The target is a KTSC domain-containing protein from Sphingomonadales.

Target sequence: MPQAGLTMLGENFVSSAIASGRYHLASCRMSLMFTSGRSFDFCHVPLRIWEGLCAAPSKGRYYNQFIRDKFNCR

Starting antibody Fv, with VH and VL each numbered sequentially: VH: QVQLVESGGGLIQPGGSLRLSCAVSGFTISKLISTWVRQAPGKGLEWVSVIFPSGSTYYADSVVGRFTISRDNSKNTLYLQMNSLRAEDTAVYYCASSKFTPEEFYGFKYWGQGTLVTVSS VL: DIQMTQSPSTLSASVGDRVTITCRASQSIYSYLAWYQQKPGKAPKLLIYDASSLQSGVPSRFSGSGSGTEFTLTISSLQPDDFATYYCQQNYGASFGTFGQGTKVDIK

Structure prediction before any mutation:
């Protein structure tokens, strides 16, 4: 099993808005690639938010409701 | 309405294996965040592992590599496979769950009554 | 790993007392904290989630506060039913579900 400090989770999404994401377990940092081609970084993201995104039926709606403007990296 | 019932506890020798079960009724297990929490006699609560609706699993350092959390959606049942058991694994094992919603995590509201695992020569 | 430390480990109090229990996290967990009550021989019962939100059916004499690394559970007027052990639990990081060591509230 990889150590938590080295573990990056990754997911390719079936979504019209968000193409993929990565989540670093130890730091709680997340990176999202949008279907527009732009990537954004998020900080202090609790694990349950990453897991919610992975399970959400609509990644775009989940993002707008629970992630957008909430986890800015300083 | 959600009910959890653990089973599978018992006496086992060090180095042995045991599988705990947690039967879930009143809700679909695939939509729950489900966890195992143990409590050694006279001690506090210790988180053991969690499984999310996505199927992702996470473990406490004290059990990683030895324990495996899983579920069987067709039987609506949560499992904990415990291998390479040690005396310090002796505890009452609780399963607990929370409904997963996109809005918030409400903490673990639903708990079983616990099943005792004793690891002794 | 995120460590959760509770204080005090035990306290003695009388019915009617205001009781305050503290939980400290080894790093910021923002507001991702729950409080549980446990009586001997029983499973824990959820009291507070998200640091300050009262679970349905829990008496209003219970309240939670704090954010970041320091959190408190307060019982405004202790009742006989409240003699129990209390645990905080973080749900922020990869060690999802780490508990504090517990605080036992005994009758004086």
């Amino acid at each position: 099993m990889p150590q938590a400090g080295l573990t990056m989770l990754g997911e390719n999404f079936v979504s019209s808005a968000i193409a993929s994401g990565r989540y670093h377990l130890a730091s709680c940092r997340m990176s999202l690639m949008f279907t527009s081609g732009r990537s954004f970084d998020f900080c202090h993201v609790p694990l349950r938010i990453w897991e919610g995104l992975c399970a959400a039926p609509s990644k775009g709606r989940y993002y707008n409701q629970f992630i957008r403007d909430k986890f800015n990296c300083r | 309405q959600v009910q959890l019932v653990e089973s599978g506890g018992g006496l086992i020798q060090p180095g042995g294996s045991l599988r705990l079960s947690c039967a879930v009724s009143g809700f679909t297990i695939s939509k729950l965040i489900s966890t195992w929490v143990r409590q050694a006699p006279g001690k506090g609560l210790e988180w053991v592992s969690v499984i999310f609706p996505s199927g992702s699993t996470y473990y406490a350092d004290s059990v990683v590599g030895r324990f495996t959390i899983s579920r069987d959606n067709s039987k609506n049942t949560l499992y904990l496979q415990m291998n390479s058991l040690r005396a310090e694994d002796t505890a009452v094992y609780y399963c607990a769950s929370s409904k997963f919603t996109p809005e918030e995590f409400y903490g673990f509201k639903y708990w079983g009554q616990g099943t005792l695992v004793t690891v002794s020569s | 790993d995120i460590q959760m430390t509770q204080s005090p480990s035990t306290l003695s109090a009388s019915v009617g007392d205001r009781v305050t229990i503290t939980c400290r996290a080894s790093q910021s967990i923002y507001s991702y904290l729950a409080w549980y009550q446990q009586k001997p021989g029983k499973a824990p019962k959820l009291l507070i989630y998200d640091a300050s939100s009262l679970q349905s059916g829990v008496p209003s004499r219970f309240s939670g506060s704090g954010s970041g690394t320091e959190f408190t559970l307060t019982i405004s007027s202790l009742q006989p039913d409240d003699f129990a052990t209390y645990y905080c639990q973080q749900n922020y990081g990869a060690s999802f579900g780490t508990f504090g060591q517990g605080t036992k509230v005994d009758i004086k």

All structures here are models, and every effect on binding is a prediction drawn from them, not a measurement.

Round 1 makes the paired edit VH Y59W/F105Y. VH Y59 rests against the target's M1, and VH F105 lies against the target's R48. Predicted affinity rises, and the pair becomes the running best. VH W59 has no consistent contact, while VH Y105 stays on R48. The contacts do not explain the gain, and neither edit can be credited alone.

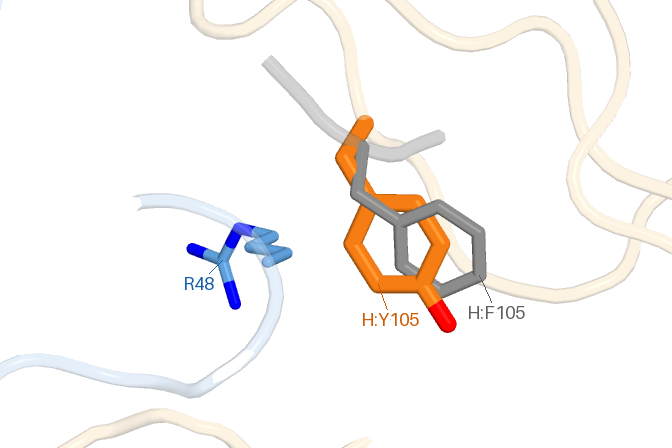
VH F105Y beside R48, with the old side chain in gray, the new one in orange and the target in blue. Here and below, any dashes link polar atoms that lie close in one sampled model; the text counts only contacts that most of the models share.

Round 2 tries VL Y30L in CDR-L1, where the tyrosine leans on the target's H44. The design ranks about level with the running best and is not kept. The leucine touches P46 instead, and VH W59 gains packing and a backbone hydrogen bond with the target's Q3. The ring's contact with H44 seems replaceable.

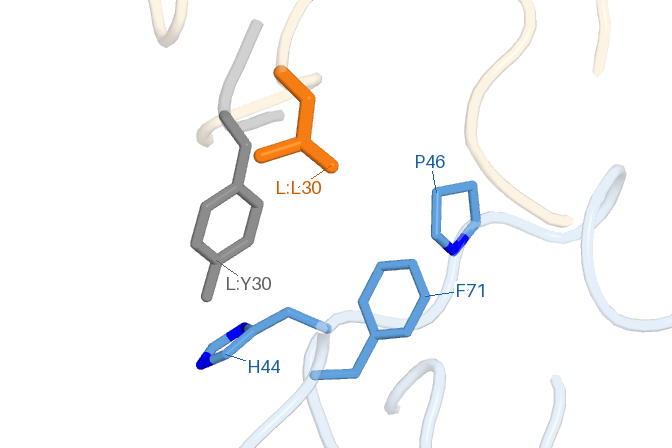
VL Y30L with target residues H44, P46 and F71.

Round 3 tests VL Y32V at a nearby tyrosine that sits against the target's P46. Predicted affinity is essentially unchanged, so the tyrosine stays. Valine still reaches P46, although VH F52 loses its contact with the target's R48. A small nonpolar side chain appears sufficient against the proline ring.

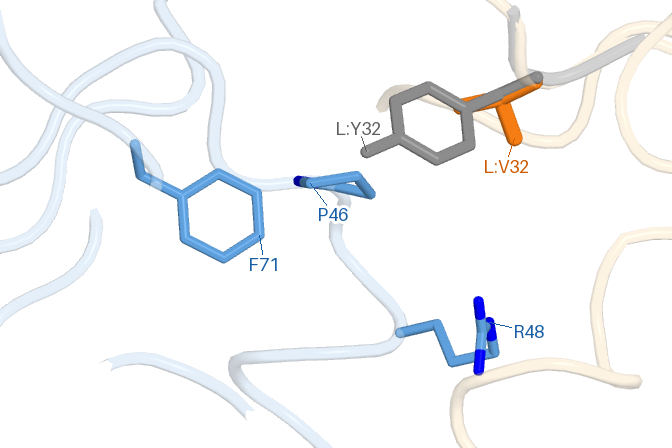
VL Y32V with target residues P46, R48 and F71.

Round 4 brings VH P102G to CDR-H3, where the proline nestles against the target's helical Y62 and F66. The predicted effect is positive, and the glycine joins the running best. It only grazes F66, so extra packing at this position is not the reason. Glycine frees the backbone and restores an amide hydrogen, which may let the loop settle better against the helix.

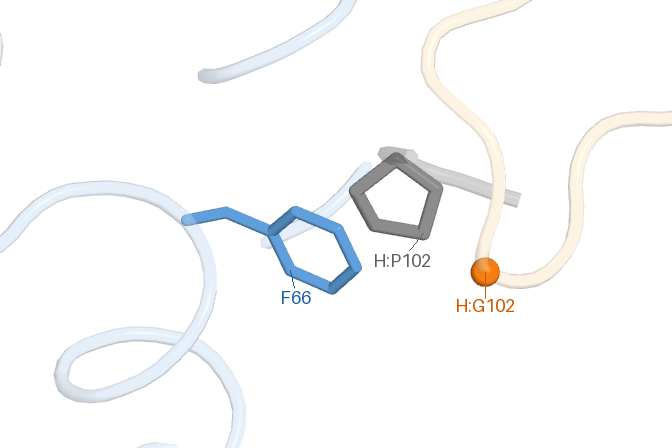
VH P102G near the target's F66, with the old binder laid onto the new pose.

Round 5 turns to CDR-L3 with VL G93I, at a glycine in faint contact with the target's C28 and L47. The variant ranks lower and is dropped. Isoleucine merely brushes L25, A26 and C28, and the neighboring VL Y92 loses its backbone-to-backbone hydrogen bond with L47. The branched side chain probably disturbs the loop shape that this bond requires.

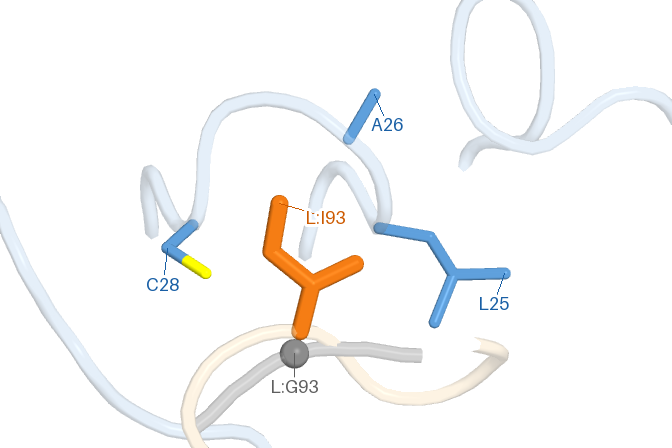
VL G93I with target residues L25, A26 and C28.

Round 6 applies VH Y58G in CDR-H2. This tyrosine covers the target's L25 and L47 and hydrogen-bonds to E51. By the model, the variant is far less likely to bind, and the running best stands. No reliable pose emerges. Tyrosine likely suits this spot because its ring shields the leucines while its hydroxyl can reach a carboxylate, and glycine does neither.

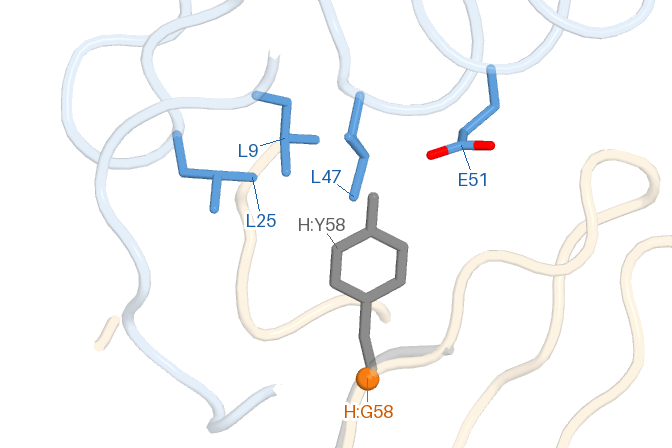
VH Y58G with target residues L9, L25, L47 and E51.

Round 7 returns to the tyrosine on the target's P46 with VL Y32R. Predicted affinity falls sharply, and the edit is discarded. Arginine still touches P46, so lost contact is not the explanation. Since valine is tolerated here, the likelier trouble is a positive charge placed against a nonpolar ring and near the target's R48.

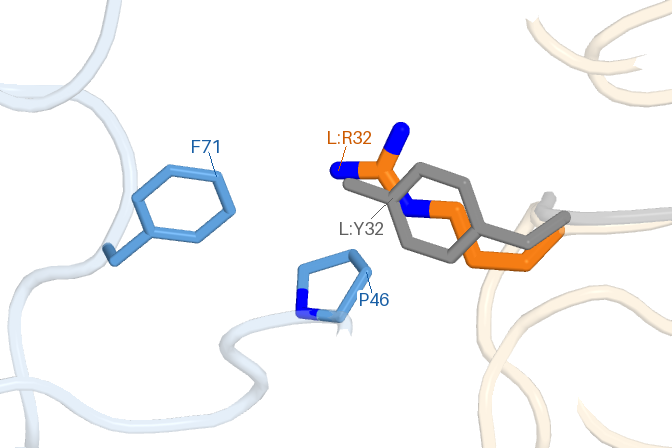
VL Y32R with target residues P46 and F71.

Round 8 combines VH F52Y with VL Y92V. VH F52 lies on the target's L47 and E51, while VL Y92 spans C28, H44 and P46 and bonds to the L47 backbone. The pair ranks much lower, and neither edit is kept. VH Y52 holds its contacts and adds R48. VL V92 retains P46 and the backbone bond but gives up C28 and H44. That shrunken footprint is a plausible cause, though the added hydroxyl in VH could also be costly.

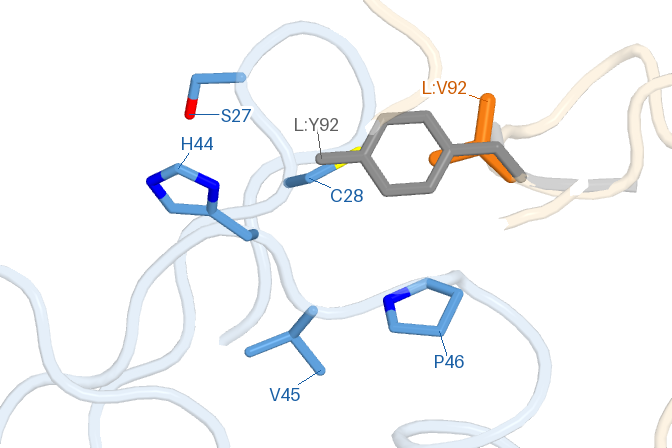
VL Y92V with target residues S27, C28, H44, V45 and P46.

Round 9 tries VH G102I, at the glycine that skims the target's F66. The predicted effect is negative, so glycine remains. Isoleucine packs against Y62 and F66, much as proline does. Both rank below glycine, which suggests that backbone freedom or a close approach matters more here than covering those rings.

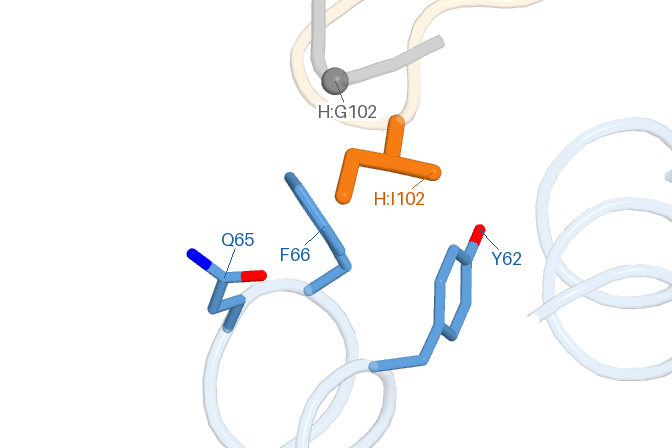
VH G102I with target residues Y62, Q65 and F66.

Round 10 makes VH S56G, replacing a CDR-H2 serine that hydrogen-bonds to the target's E51. Predicted affinity rises, and the edit is carried forward. Glycine has only a glancing contact with E51, so the contacts do not account for the gain. E51 has other partners in VH S54 and VH Y58, and glycine may ease the turn of the loop.

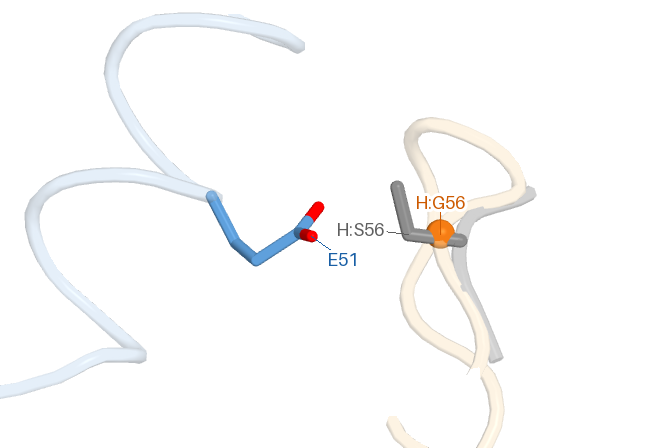
VH S56G beside the target's E51.

Round 11 tests VH Y105F, restoring the starting residue where tyrosine lies against the target's R48. The design ranks higher and becomes the running best. Phenylalanine keeps that contact, and VH E103 gains a backbone hydrogen bond to R48. Removing the hydroxyl may let CDR-H3 fit around the arginine more closely. This also hints that VH Y59W drives the round 1 gain, although the background has since changed.

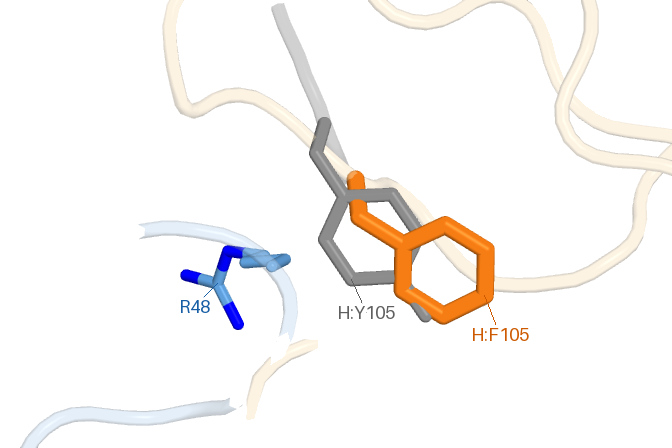
VH Y105F beside the target's R48.

Round 12 puts VH F100M into CDR-H3, where the phenyl ring rests on the target's R48 and G52. The model rates the variant less likely to bind, and it is set aside. Methionine touches E51 instead. VH G102 loses a backbone hydrogen bond to Y62, and VH E103 loses both its salt bridge with R48 and its packing on I49. The ring seems to position the rest of the loop.

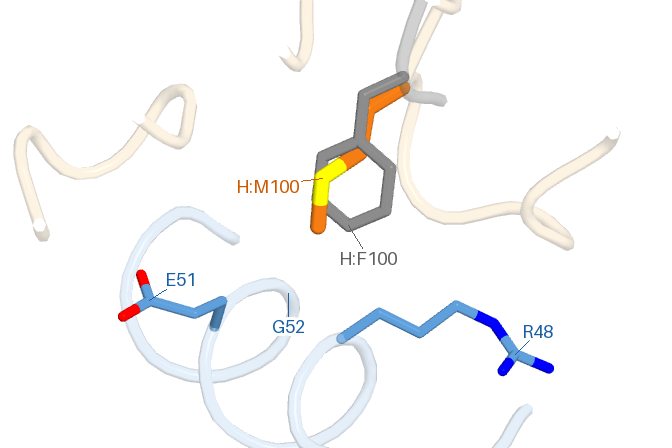
VH F100M with target residues R48, E51 and G52.

Round 13 tries VL Y30G, at a tyrosine that now both packs against and hydrogen-bonds to the target's H44. Predicted affinity holds about steady, and the running best is unchanged. Glycine makes no lasting contact, while VH W59 picks up the target's P2 and VH V64 picks up Q3. Those contacts may compensate, but with leucine also neutral, this position appears to contribute little.

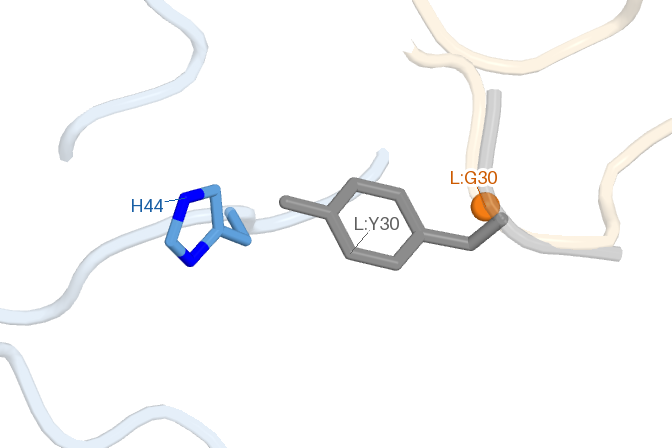
VL Y30G beside the target's H44.

Round 14 pairs VH F52I with VL S95Y. VH F52 lies across the target's L47, R48 and E51, whereas VL S95 has no regular target contact. The predicted effect is strongly negative, and both edits are dropped. The model finds no dependable pose. Losing the flat ring in VH could be responsible, as could crowding CDR-L3 with a tyrosine, and this round cannot separate them.

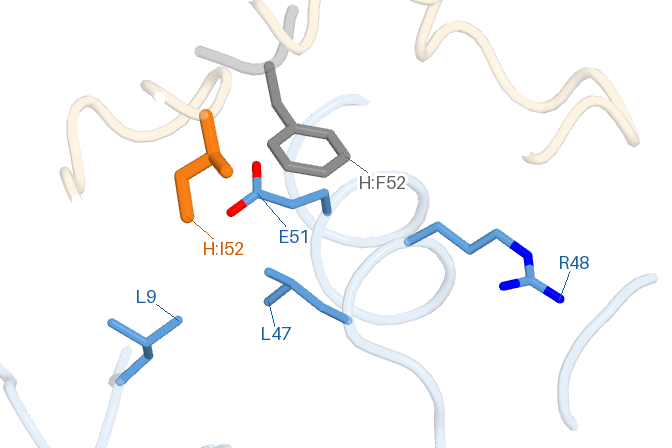
VH F52I with target residues L9, L47, R48 and E51.

Round 15 tests VH F100W at the ring on the target's R48 and G52. It ranks lower, so phenylalanine stays. Tryptophan keeps both contacts and adds E51, yet VH E103 again loses its R48 salt bridge and its contact with I49. A flexible chain and a larger ring cost the same interactions, suggesting that phenylalanine's particular shape holds the loop in place.

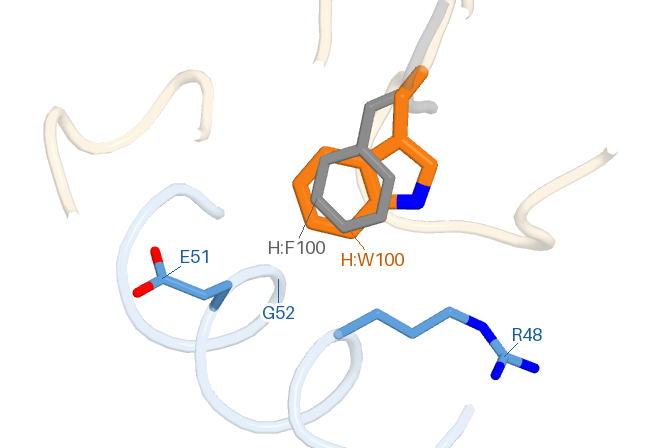
VH F100W with target residues R48, E51 and G52.

Round 16 makes VH S54K/W59N. VH S54 hydrogen-bonds to the target's E51 and sits against C54 and A55, and VH W59 touches Q3. Predicted affinity falls steeply, and the pair is discarded. The lysine retains only C54, forming no salt bridge with E51, and the asparagine has no stable contact. VH E103 also loses its bonds to R48 and its packing on I49. Lysine may be too long to lie against the helix, but either edit could cause the drop.

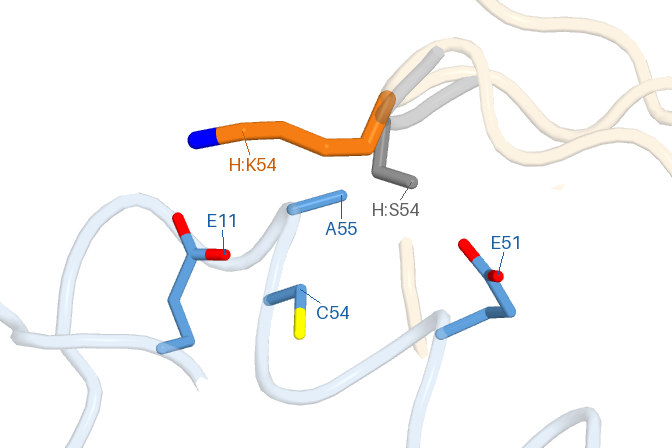
VH S54K with target residues E11, E51, C54 and A55.

Round 17 applies VL F96M to a CDR-L3 ring that presses on the target's L47. By the model, binding becomes much less likely, and the edit is not kept. Methionine makes no consistent target contact, VH S54 slips off C54 and A55, and the salt bridge from VH E103 to R48 disappears. Effects reaching into VH suggest that the ring helps seat both chains on the target.

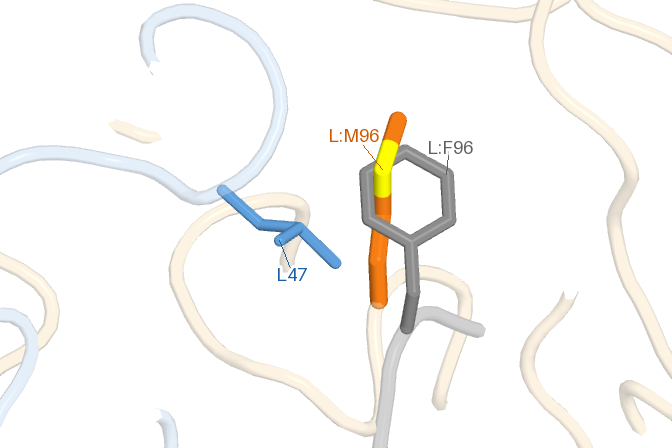
VL F96M beside the target's L47.

The best design overall comes from round 11 and differs from the start by VH S56G/Y59W/P102G. It ranks far higher than the start, and its interface is modelled with confidence.

Final sequence: VH: QVQLVESGGGLIQPGGSLRLSCAVSGFTISKLISTWVRQAPGKGLEWVSVIFPSGGTYWADSVVGRFTISRDNSKNTLYLQMNSLRAEDTAVYYCASSKFTGEEFYGFKYWGQGTLVTVSS VL: DIQMTQSPSTLSASVGDRVTITCRASQSIYSYLAWYQQKPGKAPKLLIYDASSLQSGVPSRFSGSGSGTEFTLTISSLQPDDFATYYCQQNYGASFGTFGQGTKVDIK

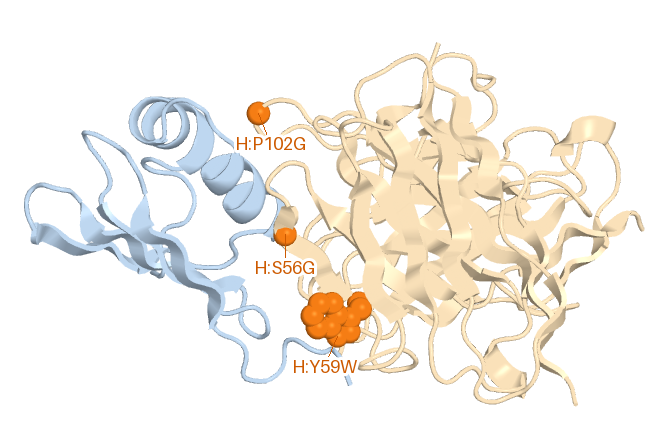
The final complex, with the target in pale blue, the binder in pale orange and the side chains that differ from the start as orange spheres.

The predictions favor a binder that surrounds the target's helical L47, R48 and E51 with aromatic rings. The clearest support is for tyrosine at VH 58, covering leucines and bonding to E51, and for phenylalanine at VL 96 against L47. Phenylalanine is also preferred at VH 100 and VH 105, where it appears to help VH E103 engage R48. VH F52, VH S54 and VL Y92 are worth retaining, as is VH W59, though all are tested only in paired edits.

In the loops, the predictions favor glycine at VH 56, VH 102 and VL 93, even where a larger residue makes more contact. VL 30 is permissive, and VL 32 accepts tyrosine or valine. They count against positive charge at VL 32, isoleucine at VH 102 or VL 93, and changes that disrupt the backbone bond to L47 or the salt bridge to R48.